A helical minibinder for a streptococcal ATPase

How can a small protein grip a surface that is both oily and charged? The target, an ATPase from Streptococcus or perhaps one domain of it, offers helices rich in leucine, isoleucine and methionine, bordered by acidic and basic side chains. A binder must cover the nonpolar patches without stranding a charge away from water or a partner. All structures and binding effects here are computed predictions, and none has been measured.

The target sequence is: MQRLEKYYPVDLGLRHLLLPDHKEDIGHILENMVYLELRRRYSQVYVGNLDKYEVDFVVVTDLGHYAYYQVSETTLAPETLERELRPLEAIKDQFPKYLLTMDTIQPTANYNGIEKKNIIDWLLEK

The starting binder is: NNNSLSESEEERIQRLRLKNLRKQLKELVKKYEDMIENDGDLSDEDIAELEEKIAHARFFISRIDEKLQ

Computed backbone of the complex, before any changes:
């Protein structure tokens, strides 16, 4: 059974609903920017189902290989870090898993194979 | 030189994304400032939370400005 059945490749209507004027915040702004950049880098990008602790994005990197992305404004608070890592930790394959934040203190880290990166540095990568 | 346009275009797209992120963060700051100034029903805790979000967004804006220099 394919895991990607839980992720929807096109969701233009829901993306507009996720950004109502009354609920926009830094996290949603960051997620939208990451989505657009992932779409530039990869032909297949899937958006996670928020109701099931799914990661924010799944991309197909090459030949059926995947990478997983979770986006947060910050993970310096321990309970926030735990919450943001949980969806990535639930994925048991060996494909790359990334936590992207705006943190400038501890901008990089590795949590049992999950790689934390700063979003601006990630955006500017070659 | 026209032969290097693809690398230049990637750099342009990356800079455009940073500029757009900065614009959205500035709009969010203005929205929060308007709420603090105009919503008389906000508690002290609500105001403090909004001010923390403003400070965080302004810090991000300053980091983006540094990269765009």
């Amino acid at each position: 059974m394919q895991r990607l059945e839980k992720y929807y490749p096109v969701d233009l209507g829901l993306r507009h609903l996720l950004l109502p004027d009354h609920k926009e915040d830094i996290g949603h702004i960051l997620e939208n920017m990451v989505y657009l950049e992932l779409r530039r880098r990869y032909s297949q990008v899937y958006v996670g189902n928020l109701d099931k602790y799914e990661v924010d994005f799944v991309v197909v990197t090459d030949l059926g290989h995947y990478a997983y992305y979770q986006v947060s404004e910050t993970t310096l608070a321990p309970e926030t870090l735990e919450r943001e890592l949980r969806p990535l930790e639930a994925i048991k394959d060996q494909f790359p898993k990334y936590l992207l934040t705006m943190d400038t203190i501890q901008p990089t880290a590795n949590y049992n194979g999950i790689e934390k990166k700063n979003i601006i540095d990630w955006l500017l990568e070659k | 030189n026209n032969n290097s346009l693809s690398e230049s275009e990637e750099e342009r797209i990356q800079r455009l994304r940073l500029k757009n992120l900065r614009k959205q963060l500035k709009e969010l700051v203005k929205k929060y400032e308007d709420m603090i100034e105009n919503d008389g029903d906000l508690s002290d805790e609500d105001i403090a939370e909004l001010e923390e979000k403003i400070a965080h967004a302004r810090f991000f804006i300053s980091r983006i400005d540094e990269k765009l220099q």

The binder has 69 residues and meets the target with two helices. Each variant carries edits to the template, the best design so far, and is compared with it.

1. Problem: Should the Arg63 to Gln variant bind the target worse than the template? Solution: No, it is predicted to bind better, and it becomes the template. Both side chains rest against the target's Thr104 from the second helix, so the contacts do not explain the gain. The arginine has no salt bridge, and a shorter, neutral side chain may make the same contact at less cost.

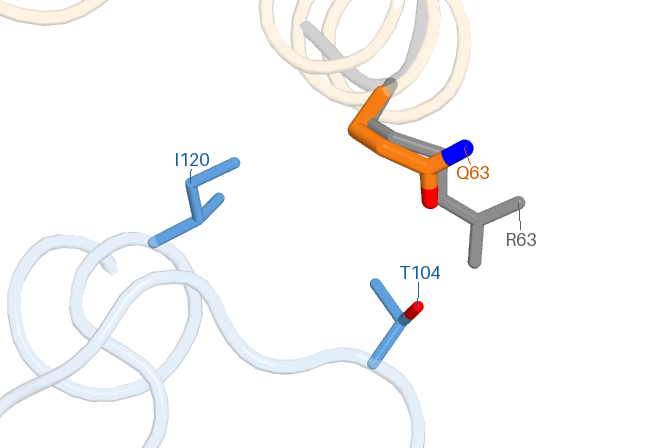
Arg63 to Gln near the target's Thr104 and Ile120, with the old side chain gray, the new one orange and target residues blue. Dashes in these pictures mark polar contacts in a single prediction; only those that persist from model to model count as bonds in the text.

2. Problem: Asp46 to Glu would impair recognition of the target. True? Solution: Not true; predicted recognition stays steady, and the template stands. This second-helix position has no lasting contact with the target in either form, and the edit keeps the negative charge.

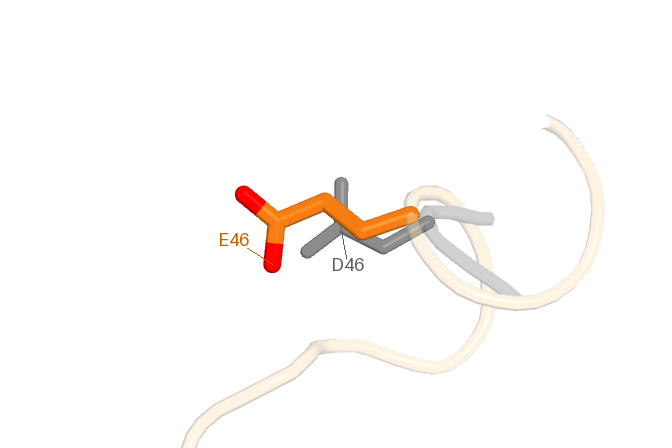
Asp46 to Glu, with no target residue close enough to be drawn.

3. Problem: Do Gln14 to Arg and Leu18 to Phe disrupt association with the target? Solution: Yes, modelled association is severely disrupted, and both edits are dropped. In the first helix, Gln14 hydrogen-bonds to the target's backbone at Leu123 and Glu125. Arginine loses those bonds and brings a positive charge close to the target's Arg40. Phe18 keeps the leucine's partners, the target's Ile120, Leu123 and Leu124, but the binder's Arg17 loses its backbone bond to the target's Leu36. Lost bonds and repulsion are plausible causes, though the added ring may also contribute.

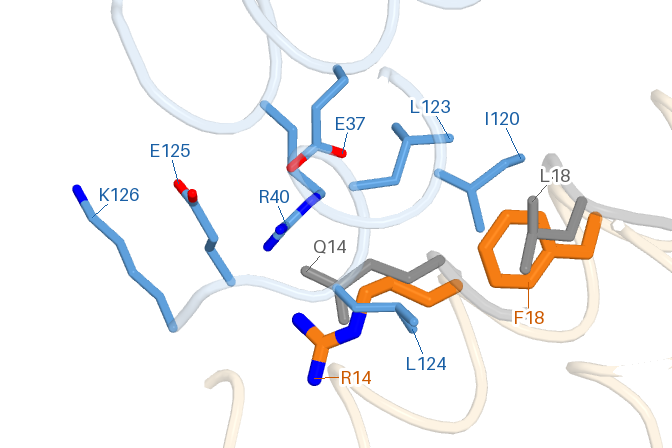
Gln14 to Arg and Leu18 to Phe, with the target's Arg40, Ile120, Leu123, Leu124 and Glu125.

4. Problem: Does the Ile47 to Val variant bind less or more avidly than the template? Solution: About equally avidly, by prediction, so the template is unchanged. The edit trims a carbon from a second-helix side chain that has no steady partner on the target before or after.

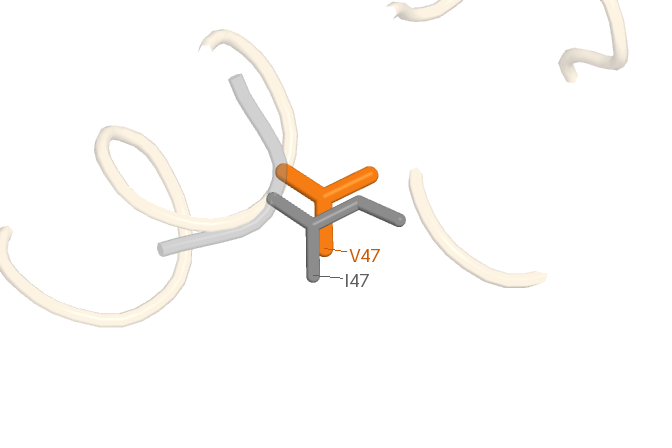
Ile47 to Val, with no target residue within drawing range.

5. Problem: We need a binder at least as good as the template. Does Leu18 to Phe with Leu25 to Tyr clear that bar? Solution: No, it is predicted to fall far short and is set aside. In the template, Leu18 lies against the target's Ile120, Leu123 and Leu124, and Leu25 against its Ile26 and Ile29. The variant has no reliable bound arrangement, so its contacts cannot be read. Aromatic rings may crowd these snug sites, but we cannot apportion the blame.

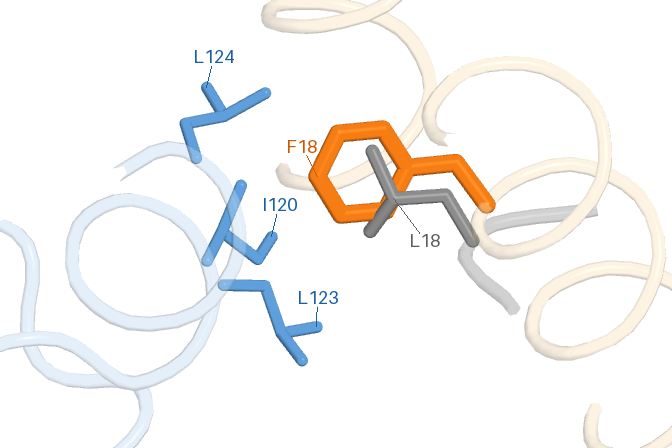
Leu18 to Phe beside the target's Ile120, Leu123 and Leu124.

6. Problem: Should a variant with Glu11 to Tyr, Leu25 to Gln and Lys31 to Leu bind worse than the template? Solution: Yes, far worse in the prediction, and it is discarded. Again the binder cannot be placed with confidence. In this template, Glu11 has no steady partner and Lys31 only grazes the target's His22 and Glu24. Suspicion therefore falls on position 25, where a polar amide replaces the leucine covering the target's Ile26 and Ile29, although that edit is not tested alone.

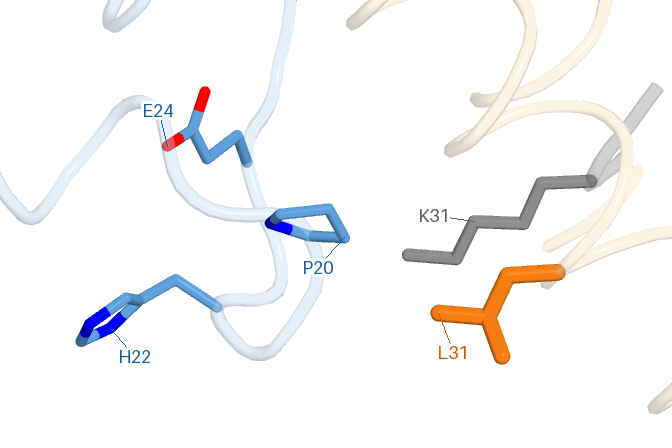
Lys31 to Leu near the target's Pro20, His22 and Glu24.

7. Problem: Gln14 to Asn, Lys31 to Phe and Lys67 to Ile would impair recognition. True? Solution: True, predicted recognition is greatly impaired, and the template stays. Asn14 still touches the target's Leu124 but lacks the glutamine's backbone bonds, perhaps because it is too short. Lys67, in the second helix, lays its chain on the target's Ile120 and Leu124 and pairs with Asp121; isoleucine merely brushes Ile120. Phe31 finds no steady partner, and the whole binder shifts. Either set of lost polar links could be responsible.

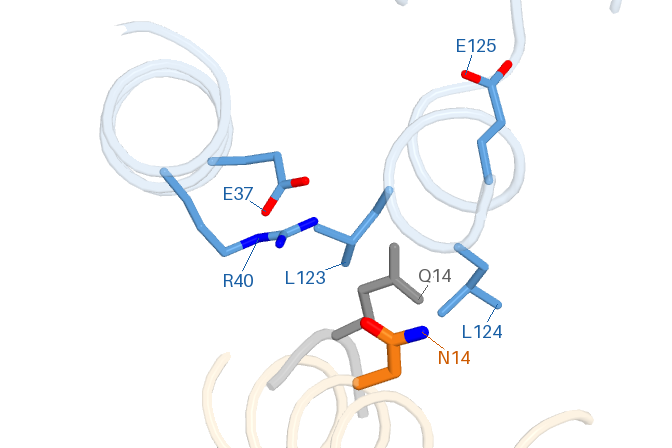
Gln14 to Asn, with the target's Leu123, Leu124 and Glu125.

8. Problem: Do Asp41 to Ser, Asp46 to Glu and Lys53 to Ser disrupt association? Solution: No, association is predicted to be promoted, and all three edits enter the template. The contacts offer no explanation. Loop position 41 and second-helix position 46 have no steady hold on the target, while position 53 only skims the target's Ile26 with either side chain. Asp46 to Glu makes little difference alone, which suggests that the serines or the combination matter.

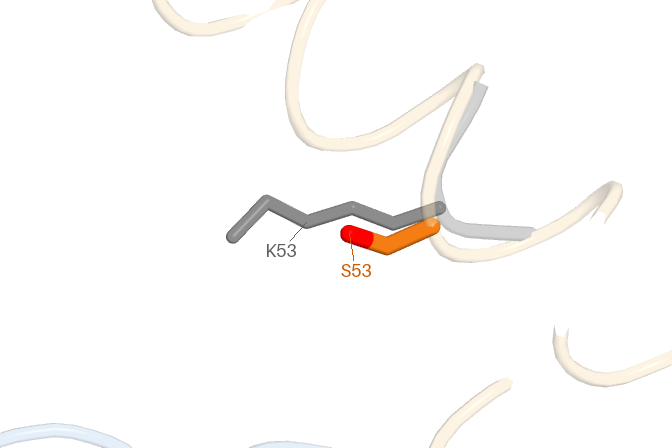
Lys53 to Ser, with no target residue near enough to appear.

9. Problem: With Leu28 to Phe and Gln63 to Asn, does the binder hold the target less or more avidly? Solution: Less avidly, as modelled, and neither edit is kept. Phe28, in the first helix, retains the leucine's contacts with the target's Asp25, Ile26 and Ile29 and adds Glu24. Asn63 keeps only a faint touch on the target's Thr104 and Ile120. The ring may be a poor fit beside acidic groups, or the amide may be too short to pack well.

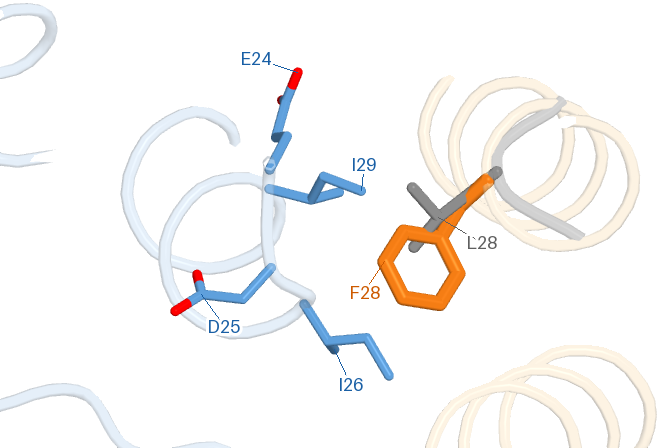
Leu28 to Phe among the target's Glu24, Asp25, Ile26 and Ile29.

10. Problem: Is the Arg17 to Val variant at least as good as the template? Solution: Yes, it is predicted to roughly match it, though the template keeps its arginine. Arg17, in the first helix, lies against the target's Leu36, Glu37 and Leu123 and forms a salt bridge with Glu37, but it also sits near the target's Arg40. Valine gives up both attraction and repulsion and packs against the target's Met33 and Leu123. These changes appear to cancel.

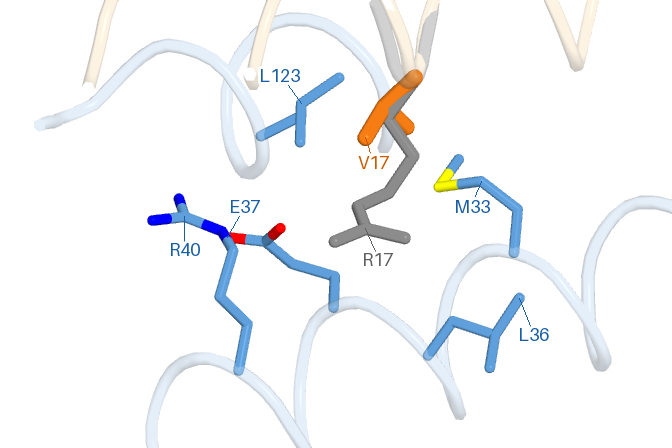
Arg17 to Val, with the target's Met33, Leu36, Glu37, Arg40 and Leu123.

11. Problem: Should Arg17 to Glu, Leu21 to Phe and Gln24 to Arg make the binder worse? Solution: No, predicted binding is about the same, and the template remains. Glu17 reverses the arginine's situation, pairing with the target's Arg40 while facing the like charge of its Glu37. Phe21 extends the leucine's contact with the target's Leu30 to Ile29, Met33, Met102 and Leu123. The binder's Arg24 keeps the glutamine's contact with the target's Ile29, and adds a salt bridge to its Glu24 and a hydrogen bond to its Asn32. The richer interface brings no net gain, and the contacts do not show why.

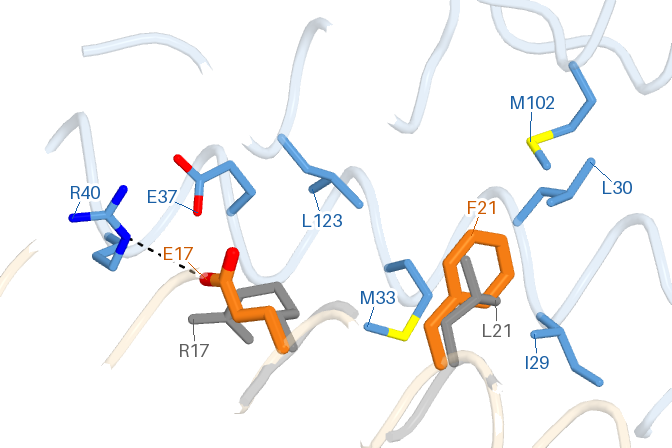
Arg17 to Glu and Leu21 to Phe, with the target's Leu30, Met33, Glu37, Arg40 and Met102.

12. Problem: Gln63 to His would impair recognition. True? Solution: Not true; computed recognition holds steady, and glutamine stays. Histidine keeps the contact with the target's Thr104 and also reaches Ile120. A medium-sized, largely uncharged side chain seems to be sufficient here.

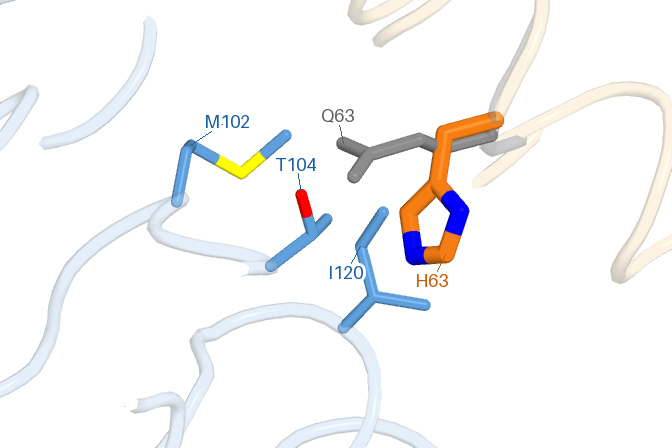
Gln63 to His near the target's Met102, Thr104 and Ile120.

13. Problem: Do Glu10 to Leu and Asn20 to Leu disrupt association? Solution: No, modelled association is promoted, and this variant becomes the template. Both edits lie in the first helix. Position 10 trades a salt bridge with the target's Arg40 for packing against its Lys126. Asn20 has no steady partner, whereas Leu20 settles on the target's Met33, as does the binder's Leu21. The binder's Glu7 also gains a salt bridge to Lys126. Covering more nonpolar surface may explain the gain, and leucine generally favors a helix more than asparagine does, but neither edit is isolated.

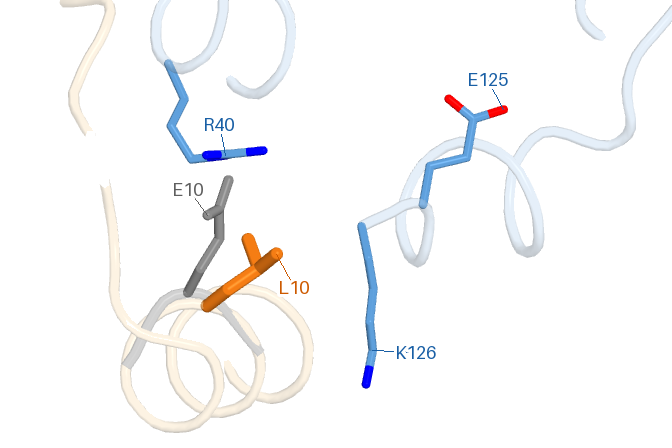
Glu10 to Leu, with the target's Arg40, Glu125 and Lys126.

14. Problem: Does a variant with Leu25 to Met, Leu28 to Arg and Phe60 to Val bind less or more avidly? Solution: Less avidly, by prediction, and it is not kept. Met25 widens the leucine's contact from the target's Ile29 to Ile26 and Leu30. Arg28 brings a charge against the target's Ile26 and Ile29 and loses the contact with Asp25. In the second helix, Phe60 spans the target's Ile26, Glu73 and Met102, but valine reaches only Met102. Poorer nonpolar cover around Ile26 is a reasonable inference.

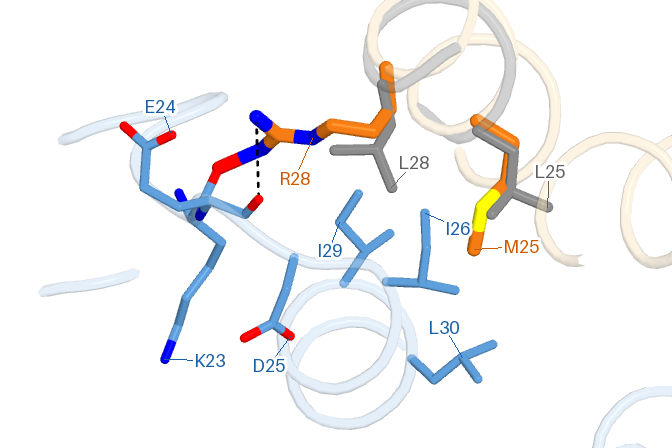
Leu28 to Arg and Leu25 to Met, with the target's Asp25, Ile26, Ile29 and Leu30.

15. Problem: Do Asn2 to His, Glu11 to Asn and Arg17 to Val give a binder at least as good as the template? Solution: Yes, the two are predicted to be about level, and the template is retained. His2, in the opening loop, comes just within reach of the target's Arg40 and Arg41. Asn11 replaces a salt bridge to the target's Lys126 with a hydrogen bond, and the binder's Glu7 loses its bridge too. Val17 gives up the arginine's links to the target's Met33, Leu36 and Glu37 and rests on Leu123. These salt bridges appear dispensable.

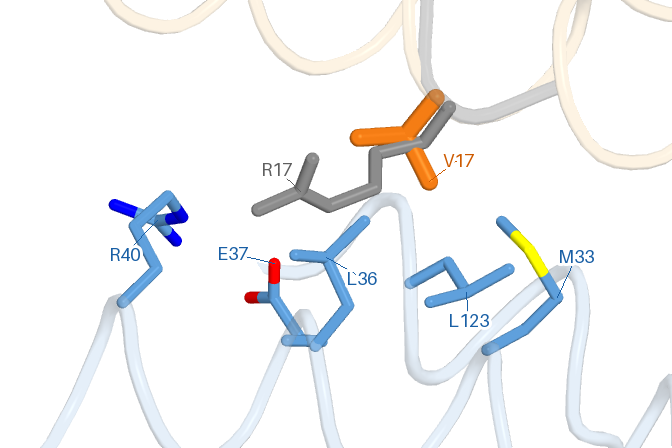
Arg17 to Val beside the target's Met33, Leu36, Glu37, Arg40 and Leu123.

16. Problem: Should the variant with Leu21 to Trp and Gln63 to Trp bind worse than the template? Solution: Yes, it is expected to bind far worse and is dropped. The template's Leu21 meets the target's Met33, and Gln63 meets its Thr104, but no trustworthy complex emerges with the tryptophans. Earlier variants accommodate Phe21 and His63, so the larger indole may exceed the room at one site or both.

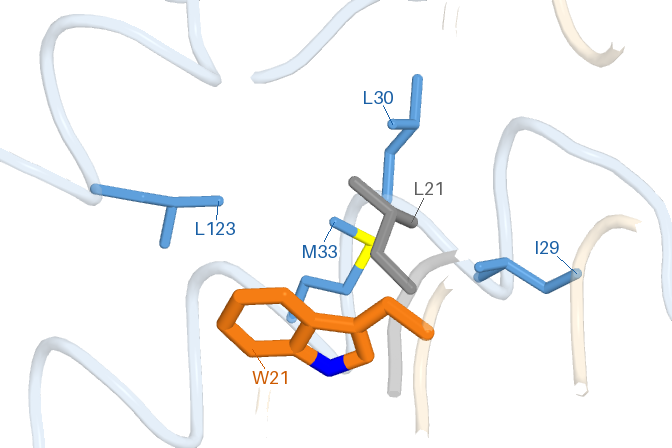
Leu21 to Trp, with the target's Ile29, Leu30, Met33 and Leu123.

17. Problem: Leu21 to Val, Ser53 to Phe and Ile64 to Val would impair recognition. True? Solution: True, predicted recognition is heavily impaired, and the template stands. Val21 still meets the target's Met33, but Val64, in the second helix, retains little of the isoleucine's packing on the target's Ile120. Phe53 presses on the target's Asp25, Ile26 and Ile29, where serine only grazes Ile26. The binder shifts, and its Ile13 leaves the target's Arg40. Adding bulk in one place while removing it elsewhere may unseat the helices.

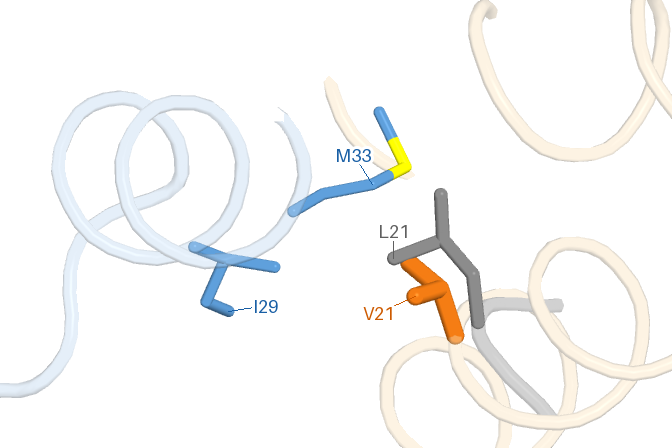
Leu21 to Val near the target's Ile29 and Met33, with the template laid onto the variant's pose.

The best design overall is variant 13, which carries Glu10 to Leu, Asn20 to Leu, Asp41 to Ser, Asp46 to Glu, Lys53 to Ser and Arg63 to Gln. It is predicted to bind far better than the start, and its interface is modelled with confidence.

Its sequence is: NNNSLSESELERIQRLRLKLLRKQLKELVKKYEDMIENDGSLSDEEIAELEESIAHARFFISQIDEKLQ

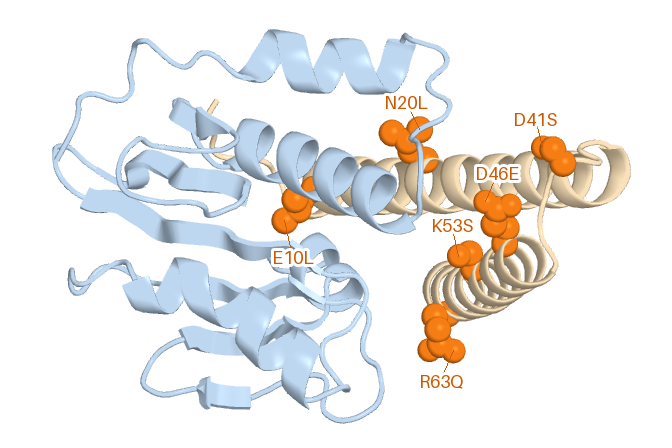
The final complex, with the target pale blue, the binder pale orange and side chains that differ from the start as orange spheres.

What, then, does this target want? The predictions favor a nonpolar face of moderately sized side chains along the binder's first helix: Leu18 on the target's Leu124, Leu20 and Leu21 on its Met33, and Leu25 and Leu28 around its Ile26 and Ile29, with Leu10 against its Lys126. From the second helix, they favor keeping Phe60 across the target's Ile26 and Met102, Ile64 on its Ile120, and glutamine or histidine at 63 beside its Thr104.

Among the binder's polar residues, the predictions favor keeping Gln14, which reaches the target's backbone, and Lys67, which combines packing with a salt bridge to the target's Asp121. Position 17, between opposite target charges, is permissive, and conservative edits at 46 and 47 change little.

The variants predicted to be weaker suggest avoiding aromatic rings at 18, 25, 28 and 53, tryptophan at 21 and 63, polar or charged replacements at 25 and 28, and shortened side chains at 14, 21, 60, 63, 64 and 67. These warnings come from combined edits, so each is provisional. Throughout, the predictions seem to favor a good fit over simply touching more of the target.